# Editing a minibinder against 3-deoxy-manno-octulosonate cytidylyltransferase

The target is 3-deoxy-manno-octulosonate cytidylyltransferase from Desulfovibrio.

Target sequence: MPLPQNRSKRNMLHKGTPMRKTGKVIAIVQARLGSTRLPMKSLLCLRDVPVIDWVTRRLAQAAKLDGIMVAVPDTPLDRVLMEHLQRRGVPCVAGSEDDVLARFCLAARTADAGRVVRVCADNPLIWAGAIDRLVDFYDQGGWDYAYNHIPRNNLWPDGLGAEILSRDLLEELDAKAAQTSQREHCLNYIWDNAASFKIGTFDPEEDWLRRPELKLDMDRSDDFCRLALKPIHPDMDARDIVRVFG

Starting binder: MIRELARELGFESFEDAIEKLREIGASEKYIERLERFAEKERELIAYQLAMALYFALKYGIEPPEERFEELEE

Backbone model:
Amino acid sequence: MPLPQNRSKRNMLHKGTPMRKTGKVIAIVQARLGSTRLPMKSLLCLRDVPVIDWVTRRLAQAAKLDGIMVAVPDTPLDRVLMEHLQRRGVPCVAGSEDDVLARFCLAARTADAGRVVRVCADNPLIWAGAIDRLVDFYDQGGWDYAYNHIPRNNLWPDGLGAEILSRDLLEELDAKAAQTSQREHCLNYIWDNAASFKIGTFDPEEDWLRRPELKLDMDRSDDFCRLALKPIHPDMDARDIVRVFG
Amino acid sequence: MIRELARELGFESFEDAIEKLREIGASEKYIERLERFAEKERELIAYQLAMALYFALKYGIEPPEERFEELEE
């Protein structure tokens, strides 16, 4: 008769600090079809796969995520996106068109998130390795907010990573952000008040991945054309991405 | 899928999409840019952009005037 379980459970409970970091880690993908710069972008296809499916499939490879939720505006046009996601069994919620911060909070609450990873649907080449490293960095450092989605004070290519904060902080932002720009650009309150927050970022470990000049996001129609003509596929890893675009 | 949505509206080809853009009042300048971009292997890309423009206009979203750039320009 073994007596092995007591040691294992006690060690696991004491190892990780159970702050905000004991709740679910949910990636929240903010997507809309009503973008003026590239309408319908999330349903445009790269290699016969809709951009939103690139994002959700690649996020599903992340070991540190407990789930994915897509947040879309509650508009007639975005019902098309909602129906697409529902047919694919991807969790989604519709919220305010203009109040992006409120929509983000709704998604986090609906998914029962303790930590939220904010993902822009403009990043079809998002990399699960970048997501996992972001979660680990956030969990280990006592940060209010951490990021690796853009090369701001770091050496990441643009479009591989994301942003992370606690659900409690996200709800605090919702209560405090009064300016329209802070509601529409839902984490701008943090940057507008940067001295009040412990903001963290970090570099890729690999020298070959330190390519902050690479832009892998899809903002305009010429970005879509460029991506559509490259030899990409939904399962490509970061090394393949740097090879194709470096 | 934008293609599935377009098939429900009767869009089966790039030419159909251009005809629909003219019916809905899309700028001839945009249409000409899409037609120039559609040469060779770019027709499927241009088709998707044409359908995206159509749905934007149908739902009252007027994107700014944009130039569709060819890869070799």
């Amino acid at each position: 008769m073994p007596l092995p379980q007591n040691r294992s459970k006690r060690n696991m409970l004491h190892k990780g600090t159970p702050m905000r970091k004991t709740g679910k880690v949910i990636a929240i993908v903010q997507a809309r079809l009503g973008s003026t710069r590239l309408p319908m972008k999330s349903l445009l296809c790269l290699r016969d796969v809709p951009v939103i499916d690139w994002v959700t499939r690649r996020l599903a490879q992340a070991a540190k995520l407990d789930g994915i939720m897509v947040a879309v505006p509650d508009t007639p046009l975005d019902r098309v996106l909602m129906e697409h996601l529902q047919r694919r069994g991807v969790p989604c919620v519709a919220g305010s068109e203009d109040d992006v911060l409120a929509r983000f909070c709704l998604a986090a609450r609906t998914a029962d998130a303790g930590r939220v990873v904010r993902v822009c649907a403009d990043n079809p080449l998002i990399w699960a390795g970048a997501i996992d490293r972001l979660v680990d960095f956030y969990d280990q450092g006592g940060w209010d907010y951490a990021y690796n989605h853009i090369p701001r004070n770091n050496l990441w290519p643009d479009g591989l990573g994301a942003e992370i904060l606690s659900r409690d902080l996200l709800e605090e932002l919702d209560a405090k952000a009064a300016q329209t720009s802070q509601r529409e650009h839902c984490l701008n309150y943090i940057w507008d008040n940067a001295a009040s927050f412990k903001i963290g970022t970090f570099d890729p470990e690999e020298d070959w991945l330190r390519r902050p000049e690479l832009k892998l996001d899809m903002d305009r129609s010429d970005d879509f054309c460029r991506l559509a003509l490259k030899p990409i596929h939904p399962d490509m890893d970061a090394r393949d991405i740097v090879r194709v675009f470096g | 899928m934008i293609r599935e949505l377009a098939r429900e509206l009767g869009f089966e080809s790039f030419e159909d999409a251009i005809e629909k853009l003219r019916e809905i009042g899309a700028s001839e300048k945009y249409i000409e840019r899409l037609e120039r971009f559609a040469e060779k292997e770019r027709e499927l890309i241009a088709y998707q952009l044409a359908m995206a423009l159509y749905f934007a206009l149908k739902y009252g979203i007027e994107p700014p005037e944009e130039r569709f750039e060819e890869l070799e320009e």

All structures and binding outcomes here are computed predictions, and none has been measured in an experiment.

## F55E

Phe55, in the binder's fourth helix, rests against the target's Met40, and this mutant makes it glutamate. Predicted affinity decreases, so the starting design remains the running best. The mutant cannot be placed reliably on the target, leaving its contacts unknown. A carboxylate is costly to pull out of water and is probably a poor partner for nonpolar methionine.

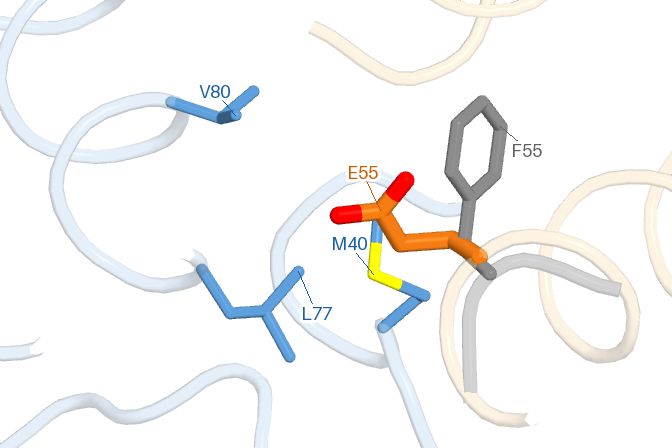
F55E overlaid on the earlier pose, with the old side chain gray, the new one orange, and target residues Met40, Leu77 and Val80 blue. The close-ups each come from a single predicted structure, whose polar contacts are dashed; some don't hold up in repeat predictions, and the text doesn't count them.

## R67F

Arg67, in the binder's fifth helix, only grazes target Ser221. With phenylalanine there, computed binding goes up, and R67F is carried forward. Phe67 lies against target Pro39 and Ser221 and makes a backbone hydrogen bond to the serine, while several contacts elsewhere rearrange. Aromatic rings pair well with proline, which likely explains the gain.

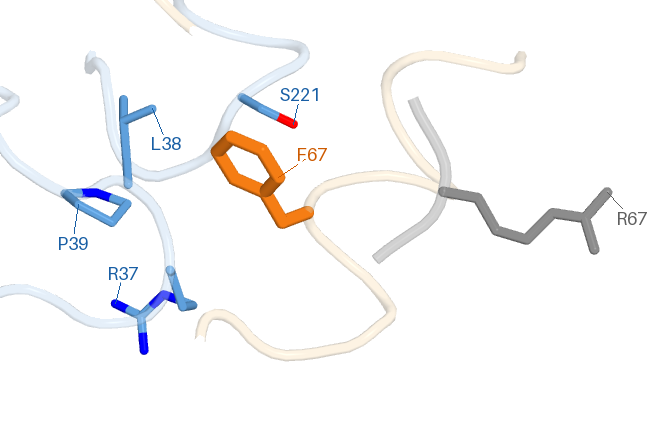
R67F among target Arg37, Leu38, Pro39 and Ser221, with the old binder overlaid on the new pose.

## I2Q and A52L

The binder's Ile2 brushes target Leu43, Cys45 and His84, while its Ala52 sits against target Met40. The double mutant is expected to be a weaker binder and is set aside. Gln2 touches target Cys45 and makes a backbone hydrogen bond to Asp48. Leu52 now meets target Leu38, Pro39 and Leu44, and the whole binder shifts. The bulkier leucine may force that movement, though neither edit is tested alone.

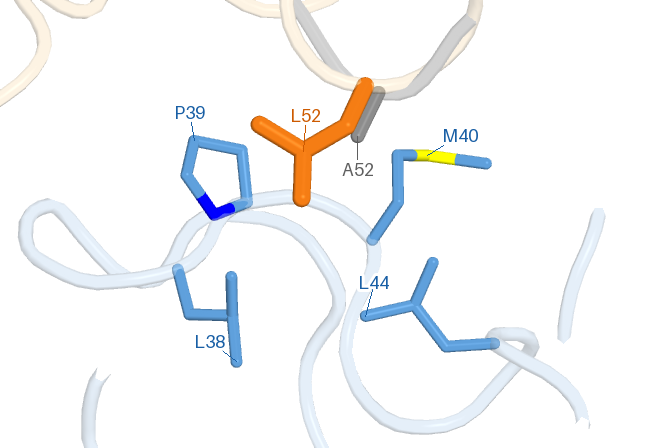
A52L beside target Leu38, Pro39, Met40 and Leu44.

## A52L and F55L

Binder residues Ala52 and Phe55 both contact target Met40, and both become leucine. The modelled interface deteriorates, and the running best stands. No dependable binding arrangement emerges. Since both positions stay hydrophobic, the trouble is plausibly one of shape, with bulk added at one position and a flat ring removed from the other.

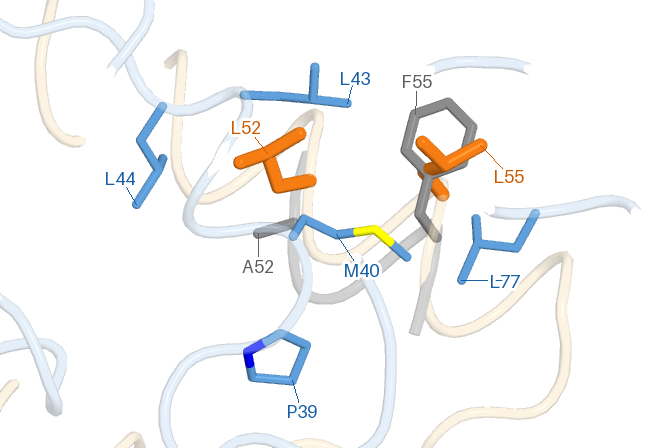
A52L and F55L with target Pro39, Met40, Leu43, Leu44 and Leu77.

## E8R and E70A

The binder's Glu8 has no consistent partner. Its Glu70 forms a salt bridge with target Arg220 but also lies near the negative Asp222. Predicted affinity increases with the two edits, and both join the running best.

Ala70 fits against target Ser221 and Asp222, and Arg8 lies along target Arg87 despite their shared positive charge. Relief from repulsion at position 70 may outweigh the lost salt bridge, but the credit cannot be divided between the edits.

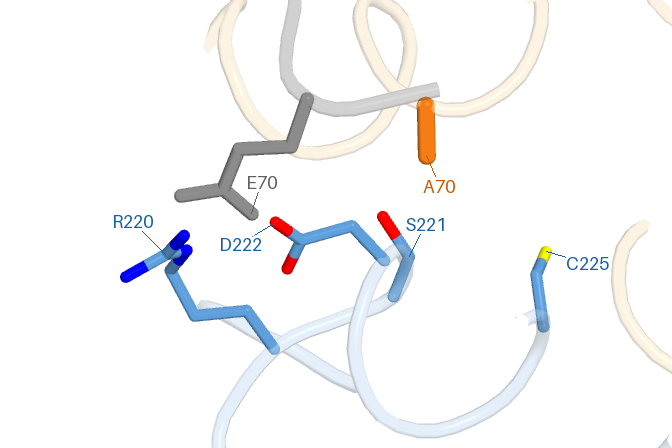
E70A next to target Arg220, Ser221, Asp222 and Cys225.

## Q48L and P63Q

The binder's Gln48 hydrogen-bonds to the backbone of target Cys45 and touches both that residue and Phe224. Its Pro63, in a loop, leans on target Pro39. Computed binding goes down sharply when both are replaced, so neither edit is kept. The mutant has no trustworthy placement. Leucine's side chain cannot make glutamine's hydrogen bond, and removing proline may loosen the loop; either could contribute.

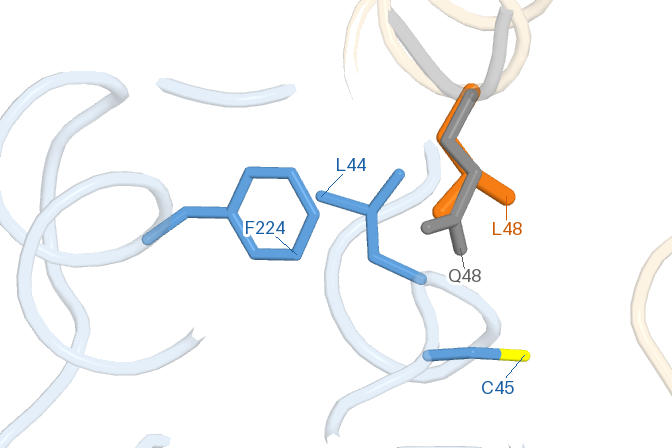
Q48L near target Leu44, Cys45 and Phe224.

## L49G and E62T

On the binder, Leu49 contacts target Phe224, while Glu62 just reaches target Thr36. This mutant is expected to be a much weaker binder and is dropped. Its position on the target is too uncertain to interpret. Glycine removes a hydrophobic side chain and tends to destabilize helices, making L49G the likelier cause, although the pair does not prove it.

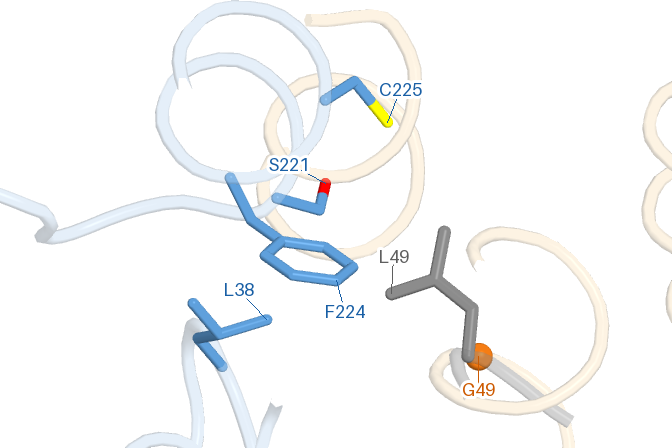
L49G overlaid on the earlier pose, with target Leu38, Ser221, Phe224 and Cys225.

## R42N and P64S

Both edits fall in binder loops, where Arg42 has no lasting target contact and Pro64 rests on target Arg37. The modelled interface improves greatly, and this mutant becomes the running best.

Asn42 only skims target Leu229. Ser64 hydrogen-bonds to the backbone of target Thr36 through both its own backbone and its side chain, and binder Phe67 gains a backbone-to-backbone bond with target Arg37. Serine offers an amide hydrogen and a hydroxyl that proline lacks, which probably helps the two chains pair here. A contribution from R42N cannot be excluded.

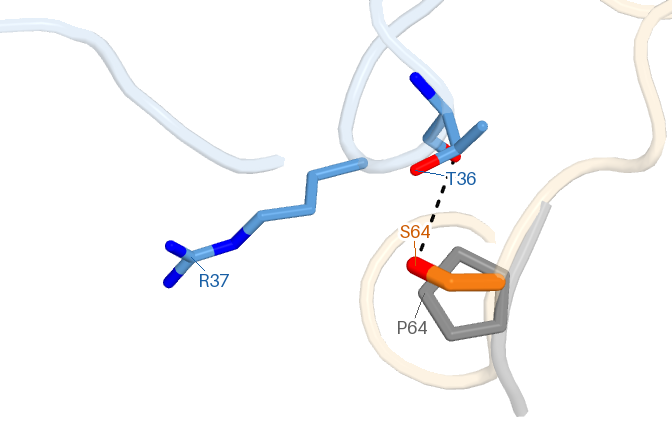
P64S alongside target Thr36 and Arg37.

## R8Q and F67T

The binder's Arg8 lies against target Arg87. Its Phe67 covers target Leu38 and Pro39 and makes backbone bonds to Arg37 and Ser221. Predicted affinity decreases, and both edits are discarded. Gln8 finds no regular partner, while Thr67 hydrogen-bonds to the backbone of target Thr36 and Arg37 but leaves Leu38 and Pro39. The new polar bonds may not repay the lost nonpolar contact, though R8Q could also matter.

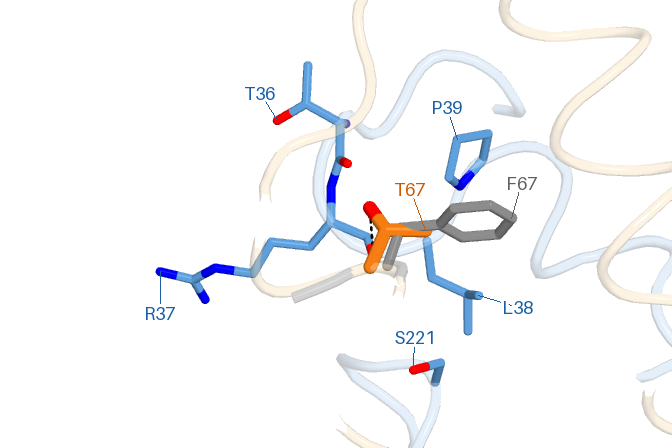
F67T with target Thr36, Arg37, Leu38, Pro39 and Ser221.

## I61R

Ile61, in a binder loop, touches target Gly34 and Thr36. With arginine there, computed binding is about unchanged, and the running best keeps isoleucine. Arg61 forms a salt bridge with target Glu97, but binder residues Phe67 and Ala70 lose backbone hydrogen bonds to the target. The gain and losses may roughly cancel.

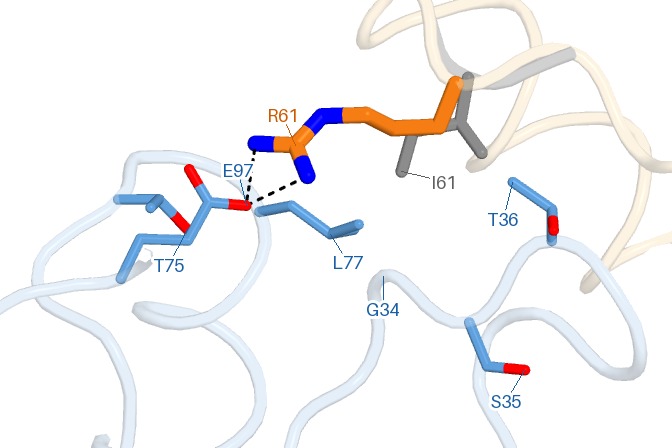
I61R with target Gly34, Thr36, Glu97 and nearby residues.

## I2V

The binder's Ile2 now contacts target Cys45 and makes a backbone hydrogen bond to Asp48. Trimmed to valine, the design is expected to be a stronger binder, and I2V is carried forward. Val2 keeps the same interactions, so the contacts do not explain the gain.

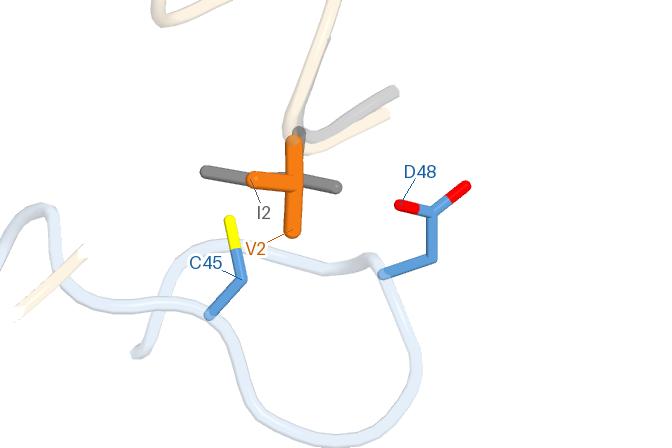
I2V beside target Cys45 and Asp48.

## E66P and A70E

In the binder's fifth helix, Glu66 touches target Arg37 and Arg220 and makes a backbone bond to Ser221. Binder Ala70 makes backbone bonds to target Ser221 and Asp222. The modelled interface deteriorates, leaving the running best in place.

Pro66 hardly reaches the target. Glu70 restores the salt bridge to target Arg220 along with the like-charge approach to Asp222, and binder Phe67 loses its backbone bond to target Arg37. Repulsion, a backbone constrained by proline, or both could be responsible.

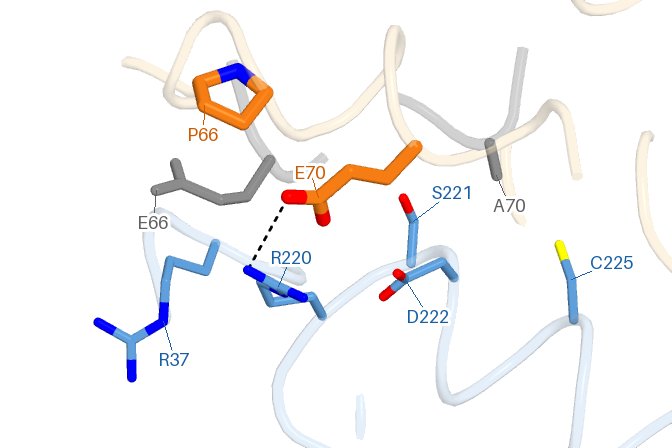
E66P and A70E among target Arg37, Arg220, Ser221 and Asp222.

## I61L

The binder's Ile61, against target Gly34 and Thr36, becomes its isomer leucine. Predicted affinity holds about level, and the edit is not adopted. Leu61 retains only the Gly34 contact. Together with I61R, this suggests a fairly tolerant position.

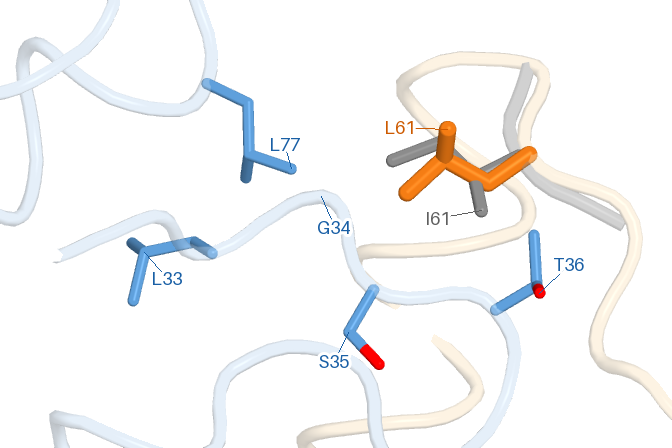
I61L near target Leu33, Gly34, Ser35, Thr36 and Leu77.

## F55A

In the running best, Phe55 spans target Met40 and Leu77. Cutting it back to alanine makes computed binding go down, so phenylalanine stays. Ala55 still touches Met40 but no longer reaches Leu77. As with the glutamate and leucine mutants, the result fits a preference for a large aromatic side chain here.

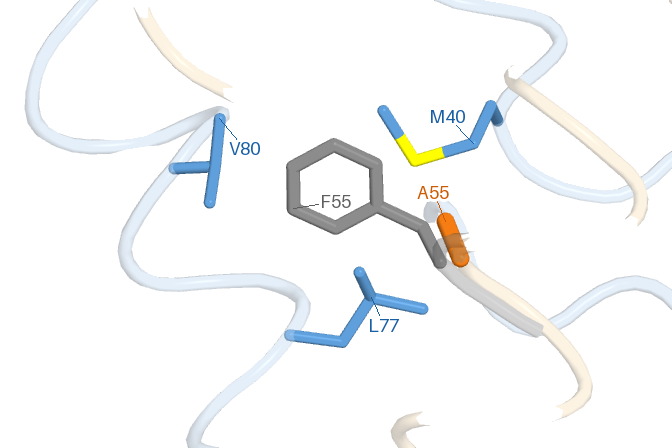
F55A facing target Met40, Leu77 and Val80.

## F67N and A70H

The binder's Phe67 covers target Leu38 and Pro39, while its Ala70 sits close against target Ser221. Predicted affinity decreases steeply, and neither edit is retained.

Asn67 hydrogen-bonds to the backbone of target Thr36 but gives up Leu38 and Pro39. His70 hydrogen-bonds to target Ser221 and touches Asp222. Nearby, binder Ser64 loses its side-chain bond to target Thr36. Losing the phenyl ring probably hurts, as suggested by the F67T mutant, and histidine's bulk may add to the disturbance.

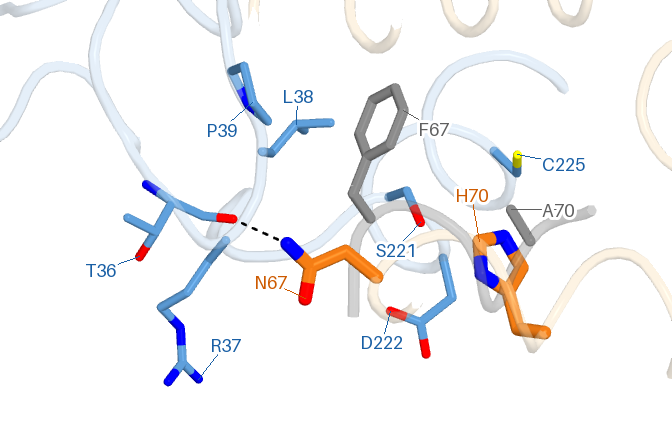
F67N and A70H with target Thr36 through Pro39, Ser221 and Asp222.

## S64P and E66P

The binder's Ser64 hydrogen-bonds to target Thr36, and its Glu66 contacts target Arg37, Arg220 and Ser221. With proline at both positions, the modelled interface deteriorates severely, and the running best is unchanged.

Pro64 touches Thr36 without hydrogen-bonding, Pro66 makes only glancing contacts, and binder residues Phe67 and Ala70 each lose a backbone bond. The drop is larger than when E66P accompanies A70E, which supports a role for the serine's hydrogen bonds without isolating it.

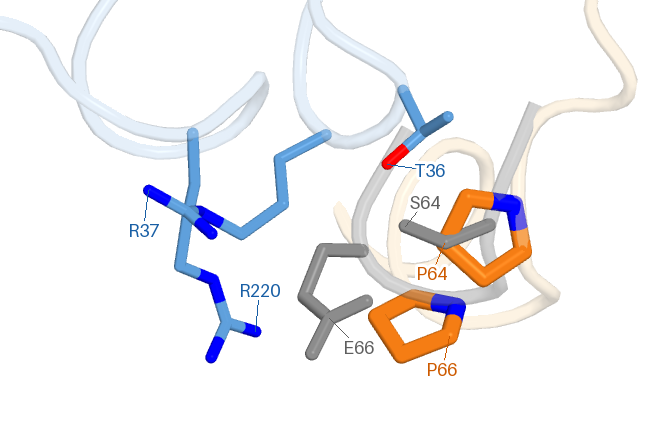
S64P and E66P beside target Thr36, Arg37 and Arg220.

## The overall best design

The best design carries I2V, E8R, R42N, P64S, R67F and E70A. It is expected to be a much stronger binder than the start, and its interface is predicted with confidence.

Final binder: MVRELARRLGFESFEDAIEKLREIGASEKYIERLERFAEKENELIAYQLAMALYFALKYGIEPSEEFFEALEE

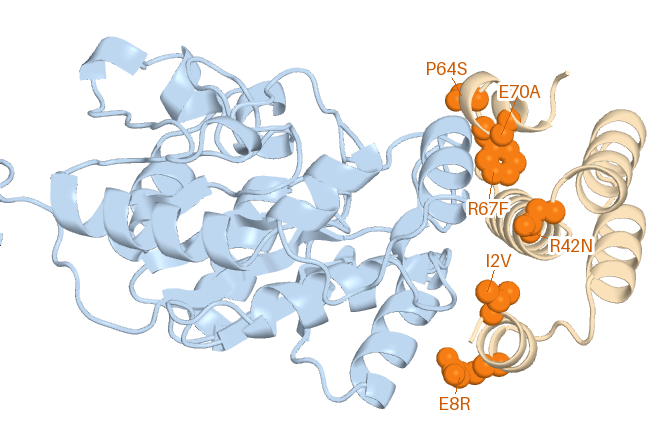
The final complex, with the target pale blue, the binder pale orange, and side chains that differ from the start as orange spheres.

## What this target wants from a binder

The predictions favor a largely nonpolar face on the binder's fourth helix. Aromatic Phe55 covers target Met40 and Leu77, with small Ala52 beside it. Binder Ile45 and Leu49 meet target Phe224, and binder Gln48 adds a hydrogen bond to the backbone of target Cys45. The preferences at binder positions 48, 49 and 52 rest on paired edits, and position 45 is untested.

Along the target loop from Thr36 to Pro39, the predictions favor backbone pairing combined with nonpolar cover, supplied by serine at binder position 64 and phenylalanine at 67. Small, neutral alanine appears to suit position 70, next to target Asp222. Valine is preferred to isoleucine at binder position 2, while position 61 accepts leucine or arginine.

The computed results argue against replacing the binder's rings at 55 and 67 with small or polar side chains. Less directly, they caution against extra bulk at 52, loss of the amide at 48, glycine at 49, proline at 64 or 66, and glutamate or histidine at 70. A new salt bridge or hydrogen bond does not guarantee higher predicted affinity, so weigh it against the contacts lost around it.